# Designing a minibinder against a Streptomyces DUF317 protein

The starting design is a 65-residue minibinder with two helices, modelled against a DUF317 domain-containing protein from Streptomyces.

Target sequence: MTQQLPHAPYIEAVTDALTAAGLPPAEVDVRDDETRGTHCYLDAVVTLTPEASGIHAGRFEHGLILVWEWHTGLEEGGDERGPVWQWAWRNEDGSNQLPEWLPVAGYASPHSVVTAAQRVLADPRPYRAGERVNGVLWGRADELDAACEAWAAAETGE

Starting design: SPRARLKRMLIRILEELKERIQELYDEWKAAGGKSKELRGMIAFLKRIYRMIKIMFYGILKSKDD

Modelled complex:
């Protein structure tokens, strides 16, 4: 069964906006990381490289990734419920450095995500959670939130 | 190659984490679905699993020869 993951339309909207802004991703991966049925989370990895995406080769020799994660918030001591945007330096061998906050809300509109990515590209540093811009949410944010919750609930109840 | 060996090791680690998390989840359900200790242990292993999936993303996705 090849059912689309609940966050795929949102990630597609974001990557379309990146492409339109002149930052076509080298790769996009939308995943449940085989977590359905046990420890439920969703993520997506968007890879930007100098070669494919036109980002500055001198600053980002091996590129960076943008990461979206969504968590149930049900684990004691675990991650809070909901989504977060992060980014990480990409290393020569294909590994990544520890992810940092992207300065944008987890359900932000695709345009807001592009703006945050451009900010990081211009000033690549650790951003704190308080630096996230509470901007316009994606028009389908409520649907996305409900779909992610339904995905997680079907796993835990089934 | 060193990269291929690393990929195989990471895959083995991920498989073992999934198995352990499944065992803890089954134990948590068997205990009535209310044990905060078991849920916390799951959260800890989930963090390690997630960290490997993100930090080694490109290595895990690469093709071995």
């Amino acid at each position: 069964m090849t059912q689309q993951l609940p966050h795929a339309p949102y990630i597609e909207a974001v990557t379309d906006a990146l492409t339109a802004a002149g930052l076509p991703p080298a790769e996009v991966d939308v995943r449940d990381d085989e977590t359905r049925g046990t420890h439920c989370y969703l993520d997506a990895v968007v890879t930007l490289t100098p070669e494919a995406s036109g980002i500055h080769a001198g600053r980002f020799e091996h590129g960076l990734i943008l990461v979206w994660e969504w968590h149930t918030g049900l684990e004691e001591g675990g991650d809070e419920r909901g989504p977060v945007w992060q980014w990480a330096w990409r290393n020569e061998d294909g590994s990544n450095q520890l992810p940092e906050w992207l300065p944008v809300a987890g359900y932000a509109s695709p345009h807001s995500v592009v703006t945050a990515a451009q900010r990081v590209l211009a000033d690549p540093r650790p951003y704190r959670a308080g630096e996230r811009v509470n901007g316009v949410l994606w028009g389908r944010a409520d649907e996305l939130d409900a779909a992610c919750e339904a995905w997680a609930a079907a796993e835990t109840g089934e | 190659s060193p990269r291929a060996r690393l990929k195989r090791m990471l895959i083995r680690i991920l498989e073992e984490l999934k198995e352990r998390i499944q065992e803890l989840y089954d134990e948590w359900k068997a205990a009535g679905g209310k044990s905060k200790e078991l849920r916390g242990m799951i959260a800890f292993l989930k963090r390690i699993y997630r960290m490997i999936k993100i930090m080694f993303y490109g290595i895990l996705k690469s093709k071995d020869d």

Helix 2 makes most of the contacts, lying across the target's strands and neighboring loops. Binder R47 and R50 pair with target D79, binder Y57 and K61 meet target E27 and D29, and the backbone of binder I54, M55 and G58 hydrogen bonds to the target's G94–N96 loop. From helix 1, R3 reaches the backbone of target D93.

All structures and outcomes here come from computation, and none has been measured in an assay. Mutations always refer to the binder.

## 1. Y25A+Y57K

The predicted effect of Y25A+Y57K on binding is strongly negative. In the starting design, Y25 on helix 1 only grazes the target, while Y57 on helix 2 hydrogen bonds to target E27 and D29 and rests on V45. The mutant has no reliable pose, so the loss cannot be traced to either missing ring.

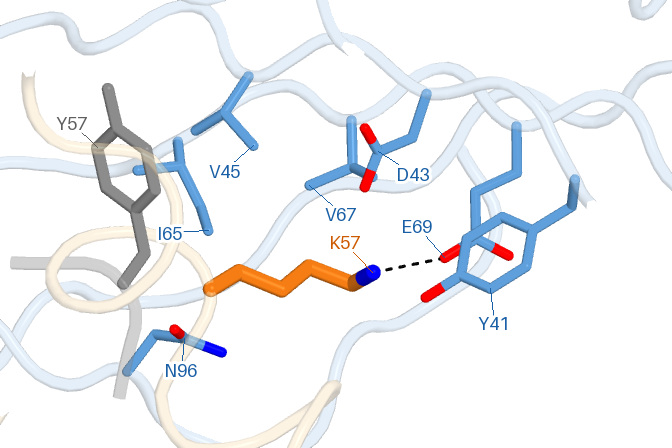
Y57K near target D43, V45 and N96, with the old side chain in gray, the new one in orange and target residues in blue. Dashes in these pictures mark polar contacts in a single prediction; the description keeps to bonds found in a majority of the models.

## 2. I21V+K36R

Once I21V+K36R is made, the binder is expected to grip the target far more loosely than the running best does. Neither original residue has a steady contact. V21 brushes target T38 and R36 lies against target E76, while binder Y57 stops packing on target E27. These small shifts do not explain so large a drop.

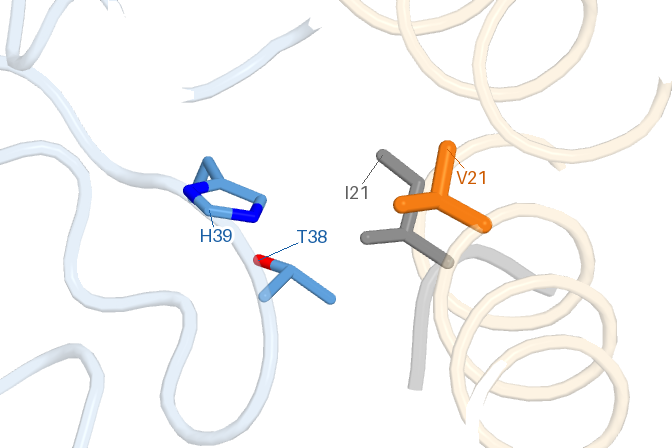
I21V beside target T38 and H39.

## 3. R39H+M41Q

The R39H+M41Q substitutions enhance predicted affinity. On helix 2, R39 hardly reaches target L74, whereas the new histidine packs against target E75 and E76 and hydrogen bonds to the E76 backbone. Binder position 41 makes no lasting contact either way. The compact ring plausibly fits this loop better, although neither mutation is tested alone. Both carry forward into the new running best.

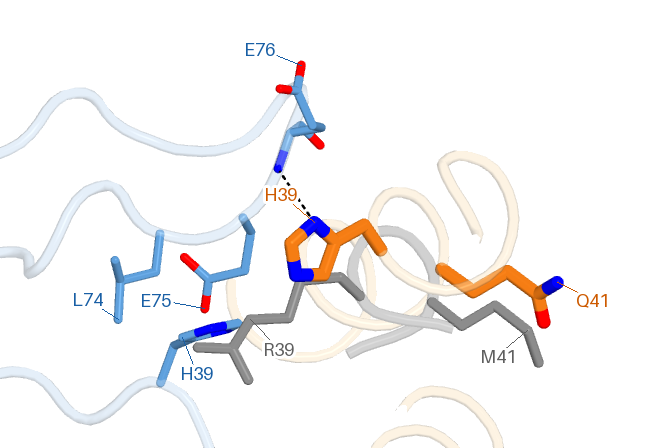
R39H+M41Q with target H39, L74, E75 and E76.

## 4. Q22T+R50N

The Q22T+R50N variant is predicted to bind worse. R50 on helix 2 lies against target Y41 and H71 and forms salt bridges with E69 and D79. Short, neutral asparagine keeps only the Y41 contact. Position 22 is peripheral with either residue, so the lost charge pairing is the likelier cause.

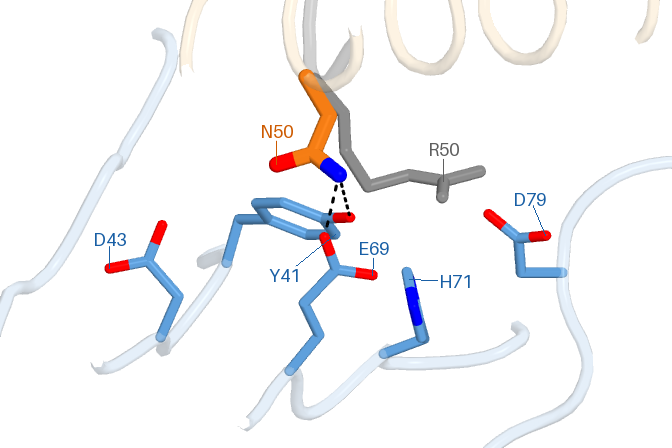
R50N among target Y41, E69, H71 and D79.

## 5. K29A+R50K

K29A+R50K has a large negative effect on modelled binding. Alanine cannot keep the salt bridge from K29 on helix 1 to target E158. Lysine preserves the charge at position 50 but lacks arginine's broad guanidinium group, which may be needed to span target E69 and D79. No dependable pose emerges to separate these possibilities.

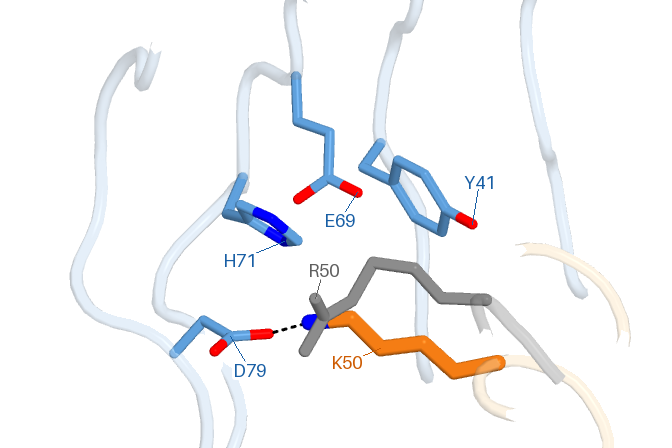
R50K with target Y41, E69, H71 and D79.

## 6. K46I

With K46I, the binder's predicted grip is much looser than that of the running best. K46 on helix 2 hydrogen bonds to the backbone of target H39 and forms a salt bridge with E75. Isoleucine still packs against both residues but can make neither polar interaction, which suggests that filling the space is not enough.

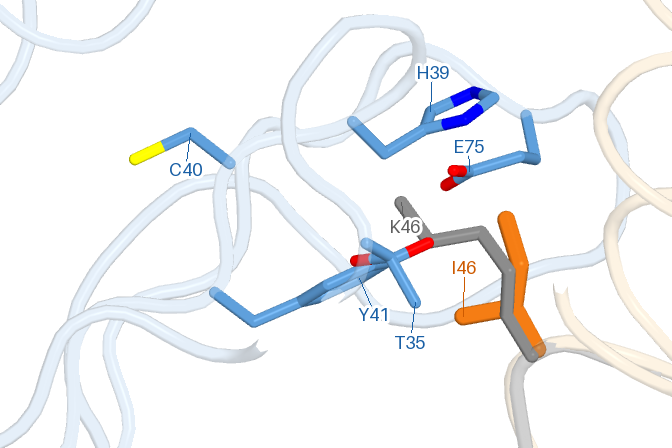
K46I near target H39, C40, Y41 and E75.

## 7. K53R

The K53R substitution enhances predicted affinity. K53 on helix 2 pairs with target D33. Arginine stays against D33, forms a salt bridge with target D43, and hydrogen bonds to Y41 and the D32 backbone. Its guanidinium can donate hydrogen bonds in several directions, which probably outweighs the nearby positive charge of target R31. K53R joins the running best.

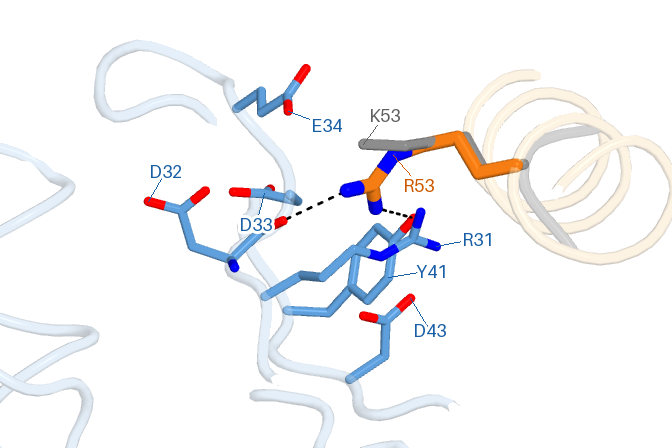
K53R among target R31, D32, D33, Y41 and D43.

## 8. K46S

The K46S variant is expected to bind far worse. Serine touches target H39 but loses the hydrogen bond to its backbone and all contact with E75. New packing elsewhere, including binder W28 on target T38, does not compensate. Taken with K46I, this suggests the site needs both reach and a charged tip.

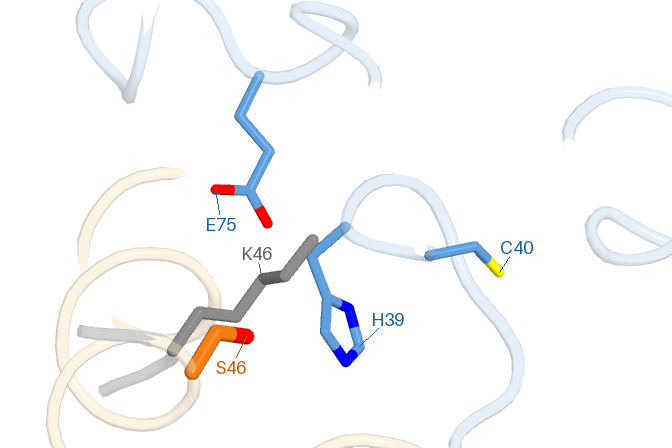
K46S beside target H39, C40 and E75.

## 9. R53Y+Y57Q

The computed effect of R53Y+Y57Q on binding is negative. Y53 packs on target R31 and hydrogen bonds to D29, but gives up arginine's links to D32, Y41 and D43. Q57 keeps the contact with target V45 while losing the hydrogen bonds to E27 and D29. Either change could account for the decline.

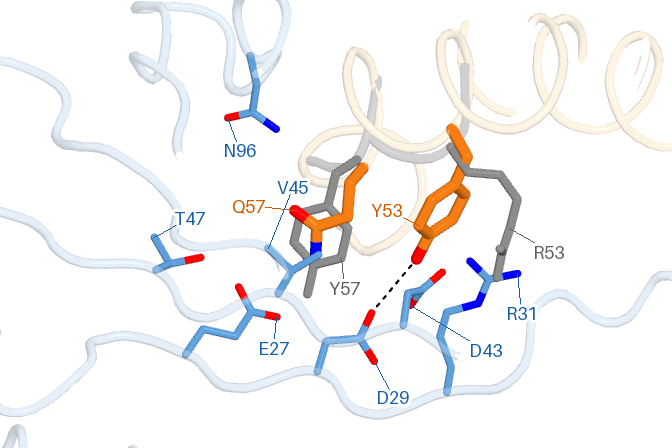
R53Y+Y57Q with target E27, D29, R31, D43 and V45.

## 10. R50F+R53K

After R50F+R53K, the binder is predicted to hold the target more loosely than the running best does. F50 packs on target Y41 but cannot pair with E69 or D79, although binder R47 picks up D79. K53 forms salt bridges with target D33 and D43 yet lacks the hydrogen bonds to Y41 and D32. Both losses plausibly contribute.

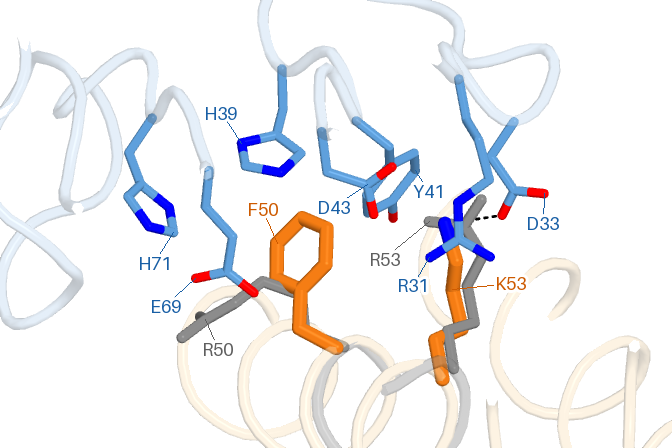
R50F+R53K near target D33, Y41, D43, E69 and H71.

## 11. R47I

The R47I substitution is neutral with respect to predicted affinity. In the running best, R47 on helix 2 no longer has its starting salt bridge to target D79 and merely skims G77. Isoleucine makes no steady contact, so little appears to be lost. The mutation is not kept.

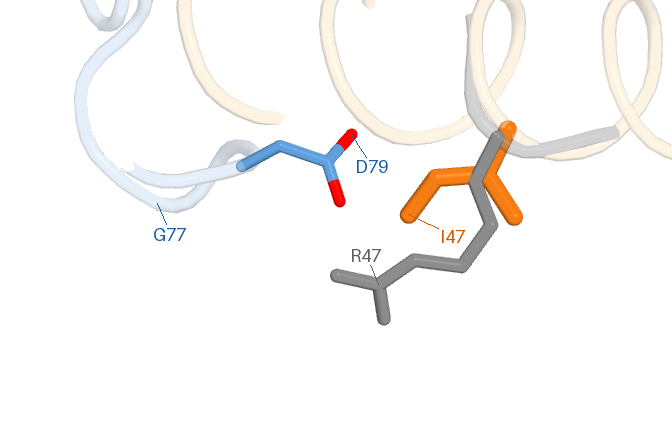
R47I near target G77 and D79.

## 12. I54F

The I54F variant is predicted to bind about the same. I54 on helix 2 sits on target V67 and P99. Phenylalanine extends that packing to I65, Q86 and A88 and preserves the backbone hydrogen bond to N96. This largely nonpolar patch seems to have room for a ring without rewarding it, and isoleucine stays.

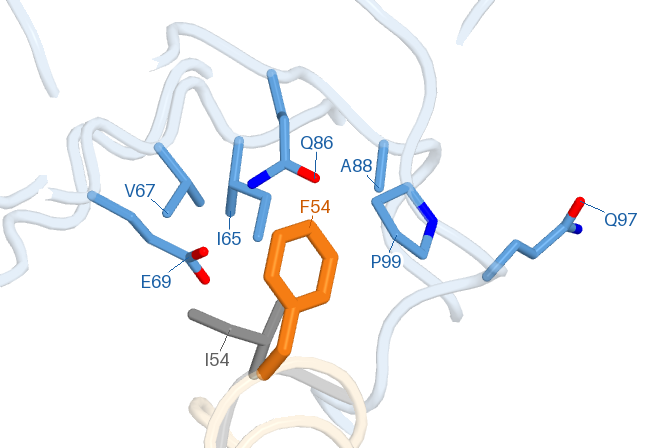
I54F against target I65, V67, Q86, A88 and P99.

## 13. R50P

The effect of R50P on binding is predicted to be strongly negative. Proline still touches target Y41 and H71, but the salt bridges to E69 and D79 disappear. It also lacks a backbone amide hydrogen, so it may strain helix 2 in addition to removing the charge.

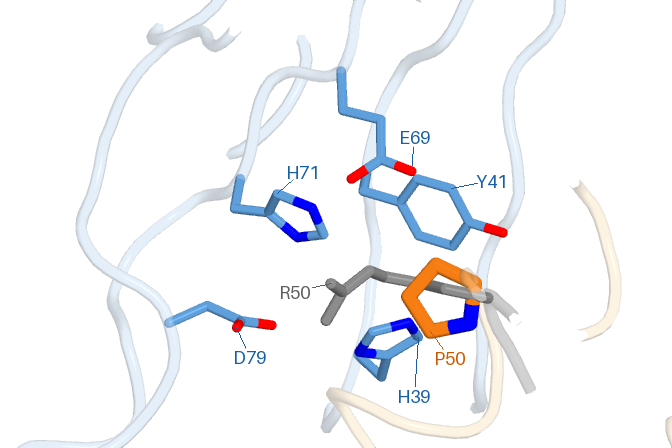
R50P with target Y41, E69, H71 and D79.

## 14. Y49L+R53K

Once Y49L+R53K is made, the modelled grip is far looser than that of the running best. Y49 on helix 2 packs on target D33 and Y41 and hydrogen bonds to the D33 backbone. Leucine has no hydroxyl and makes only glancing contact, as does K53 here. The positions lie a helical turn apart and may secure the target's D33 loop together.

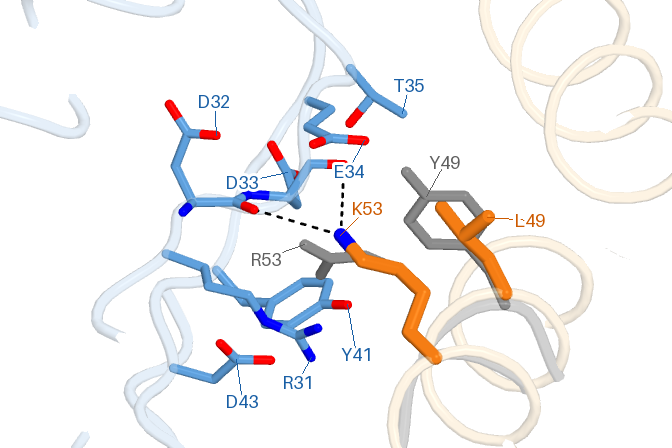
Y49L+R53K beside target D32, D33, T35, Y41 and D43.

## 15. R3F+R53Q

The R3F+R53Q substitutions reduce predicted affinity. F3 rests on target D93 without arginine's hydrogen bond to its backbone. Q53, shorter and uncharged, only brushes target R31, D33 and Y41 and loses the salt bridge to D43. The larger loss of contacts is at position 53, making it the likelier cause.

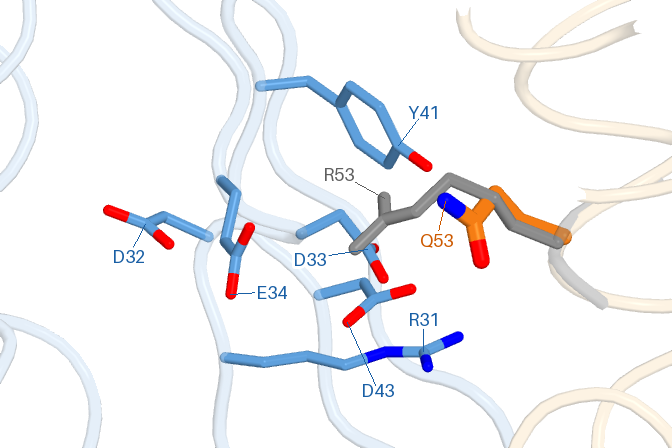
R53Q near target R31, D33, Y41 and D43.

## 16. R50K+R53M

The R50K+R53M variant is computed to bind far worse. It replaces the arginines that pair with target E69, D79 and D43, and methionine offers no charge in return. As in the earlier design containing R50K, the pose is too uncertain to read, though again the lysine is not tested alone.

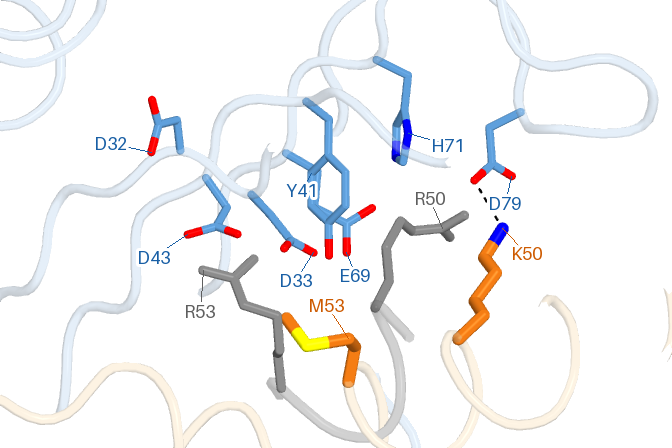
R50K+R53M with target D33, Y41, D43, E69 and D79.

## 17. R3D+Y57E

The predicted effect of R3D+Y57E on binding is neutral. D3 loses contact with target D93. E57 gives up the hydrogen bonds to target E27 and D29 and brings a like charge near D29, but it still packs on V45 and gains a hydrogen bond to N96. Unless the changes offset each other, neither original side chain seems essential. The running best is unchanged.

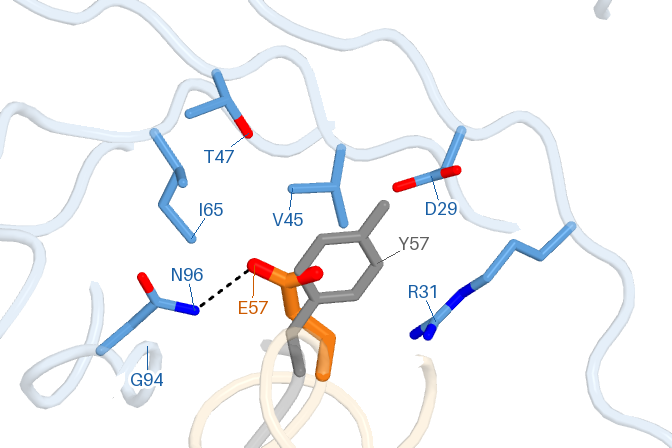
Y57E among target D29, R31, V45 and N96.

## 18. F56Y+I59L

With F56Y+I59L, the binder is expected to grip much more loosely than the running best does. Both positions lie late in helix 2 and originally just skim the target's D93–S95 loop. Y56 now packs on S95, and L59 gains a backbone hydrogen bond with G94. Farther away, binder Y25 and K46 lose packing on target H39 and E75, respectively. The local gains do not explain the drop.

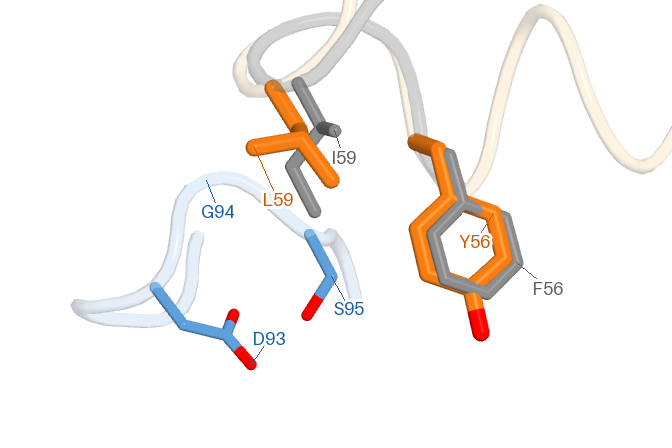
F56Y+I59L beside target D93, G94 and S95.

## 19. S35D+Y57H

The S35D+Y57H substitutions enhance predicted affinity. Position 35, in the loop between the binder's helices, has no steady target contact before or after. H57 keeps the hydrogen bond to target D29 and the packing on V45, but leaves E27 and R31. Elsewhere, binder K18 gains a salt bridge to target E34, and binder K46 switches its salt bridge from E75 to D33. The gain may come from this resettling and cannot be assigned to one mutation. Both are kept.

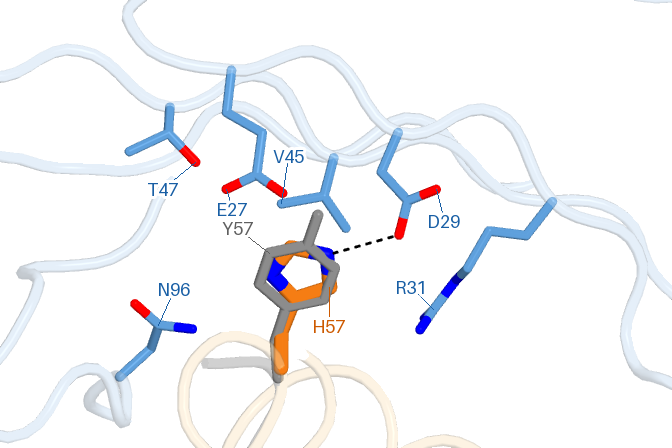
Y57H with target E27, D29, R31 and V45.

## What this target wants from a binder

The best design overall carries S35D+R39H+M41Q+K53R+Y57H. It has a confidently modelled interface and is predicted to bind far better than the starting design.

Final design: SPRARLKRMLIRILEELKERIQELYDEWKAAGGKDKELHGQIAFLKRIYRMIRIMFHGILKSKDD

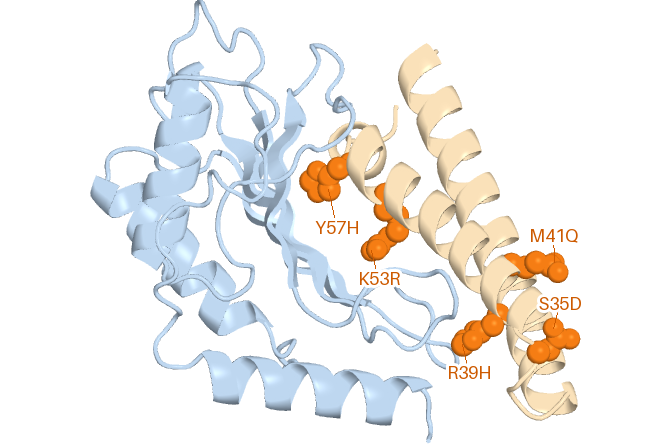
The final complex, with the target in pale blue, the binder in pale orange and side chains that differ from the start as orange spheres.

The predictions favor long, positively charged side chains along helix 2, facing the target's acidic residues. Binder R50 pairs with target E69 and D79, and binder R53 links target D32, Y41 and D43. Binder K46 reaches the backbone of target H39 and a nearby carboxylate. The evidence is most direct for lysine at 46 and for arginine over lysine at 53, while every design that replaces R50 fares worse.

Around this core, the models favor histidine at binder position 39 against the target's L74–E76 loop, tyrosine at 49 against target D33, and histidine at 57 between target D29 and V45, although these are only varied in pairs of mutations. Position 54 accepts isoleucine or phenylalanine over target V67, and position 47 tolerates losing its charge. Binder K61 keeps its salt bridges to target E27 and D29 but is never varied.

The predictions argue against short or uncharged replacements at 46, 50 and 53, and against proline at 50. Extra packing is no guarantee of a gain, and even conservative changes at the edge of the interface can carry a large predicted cost.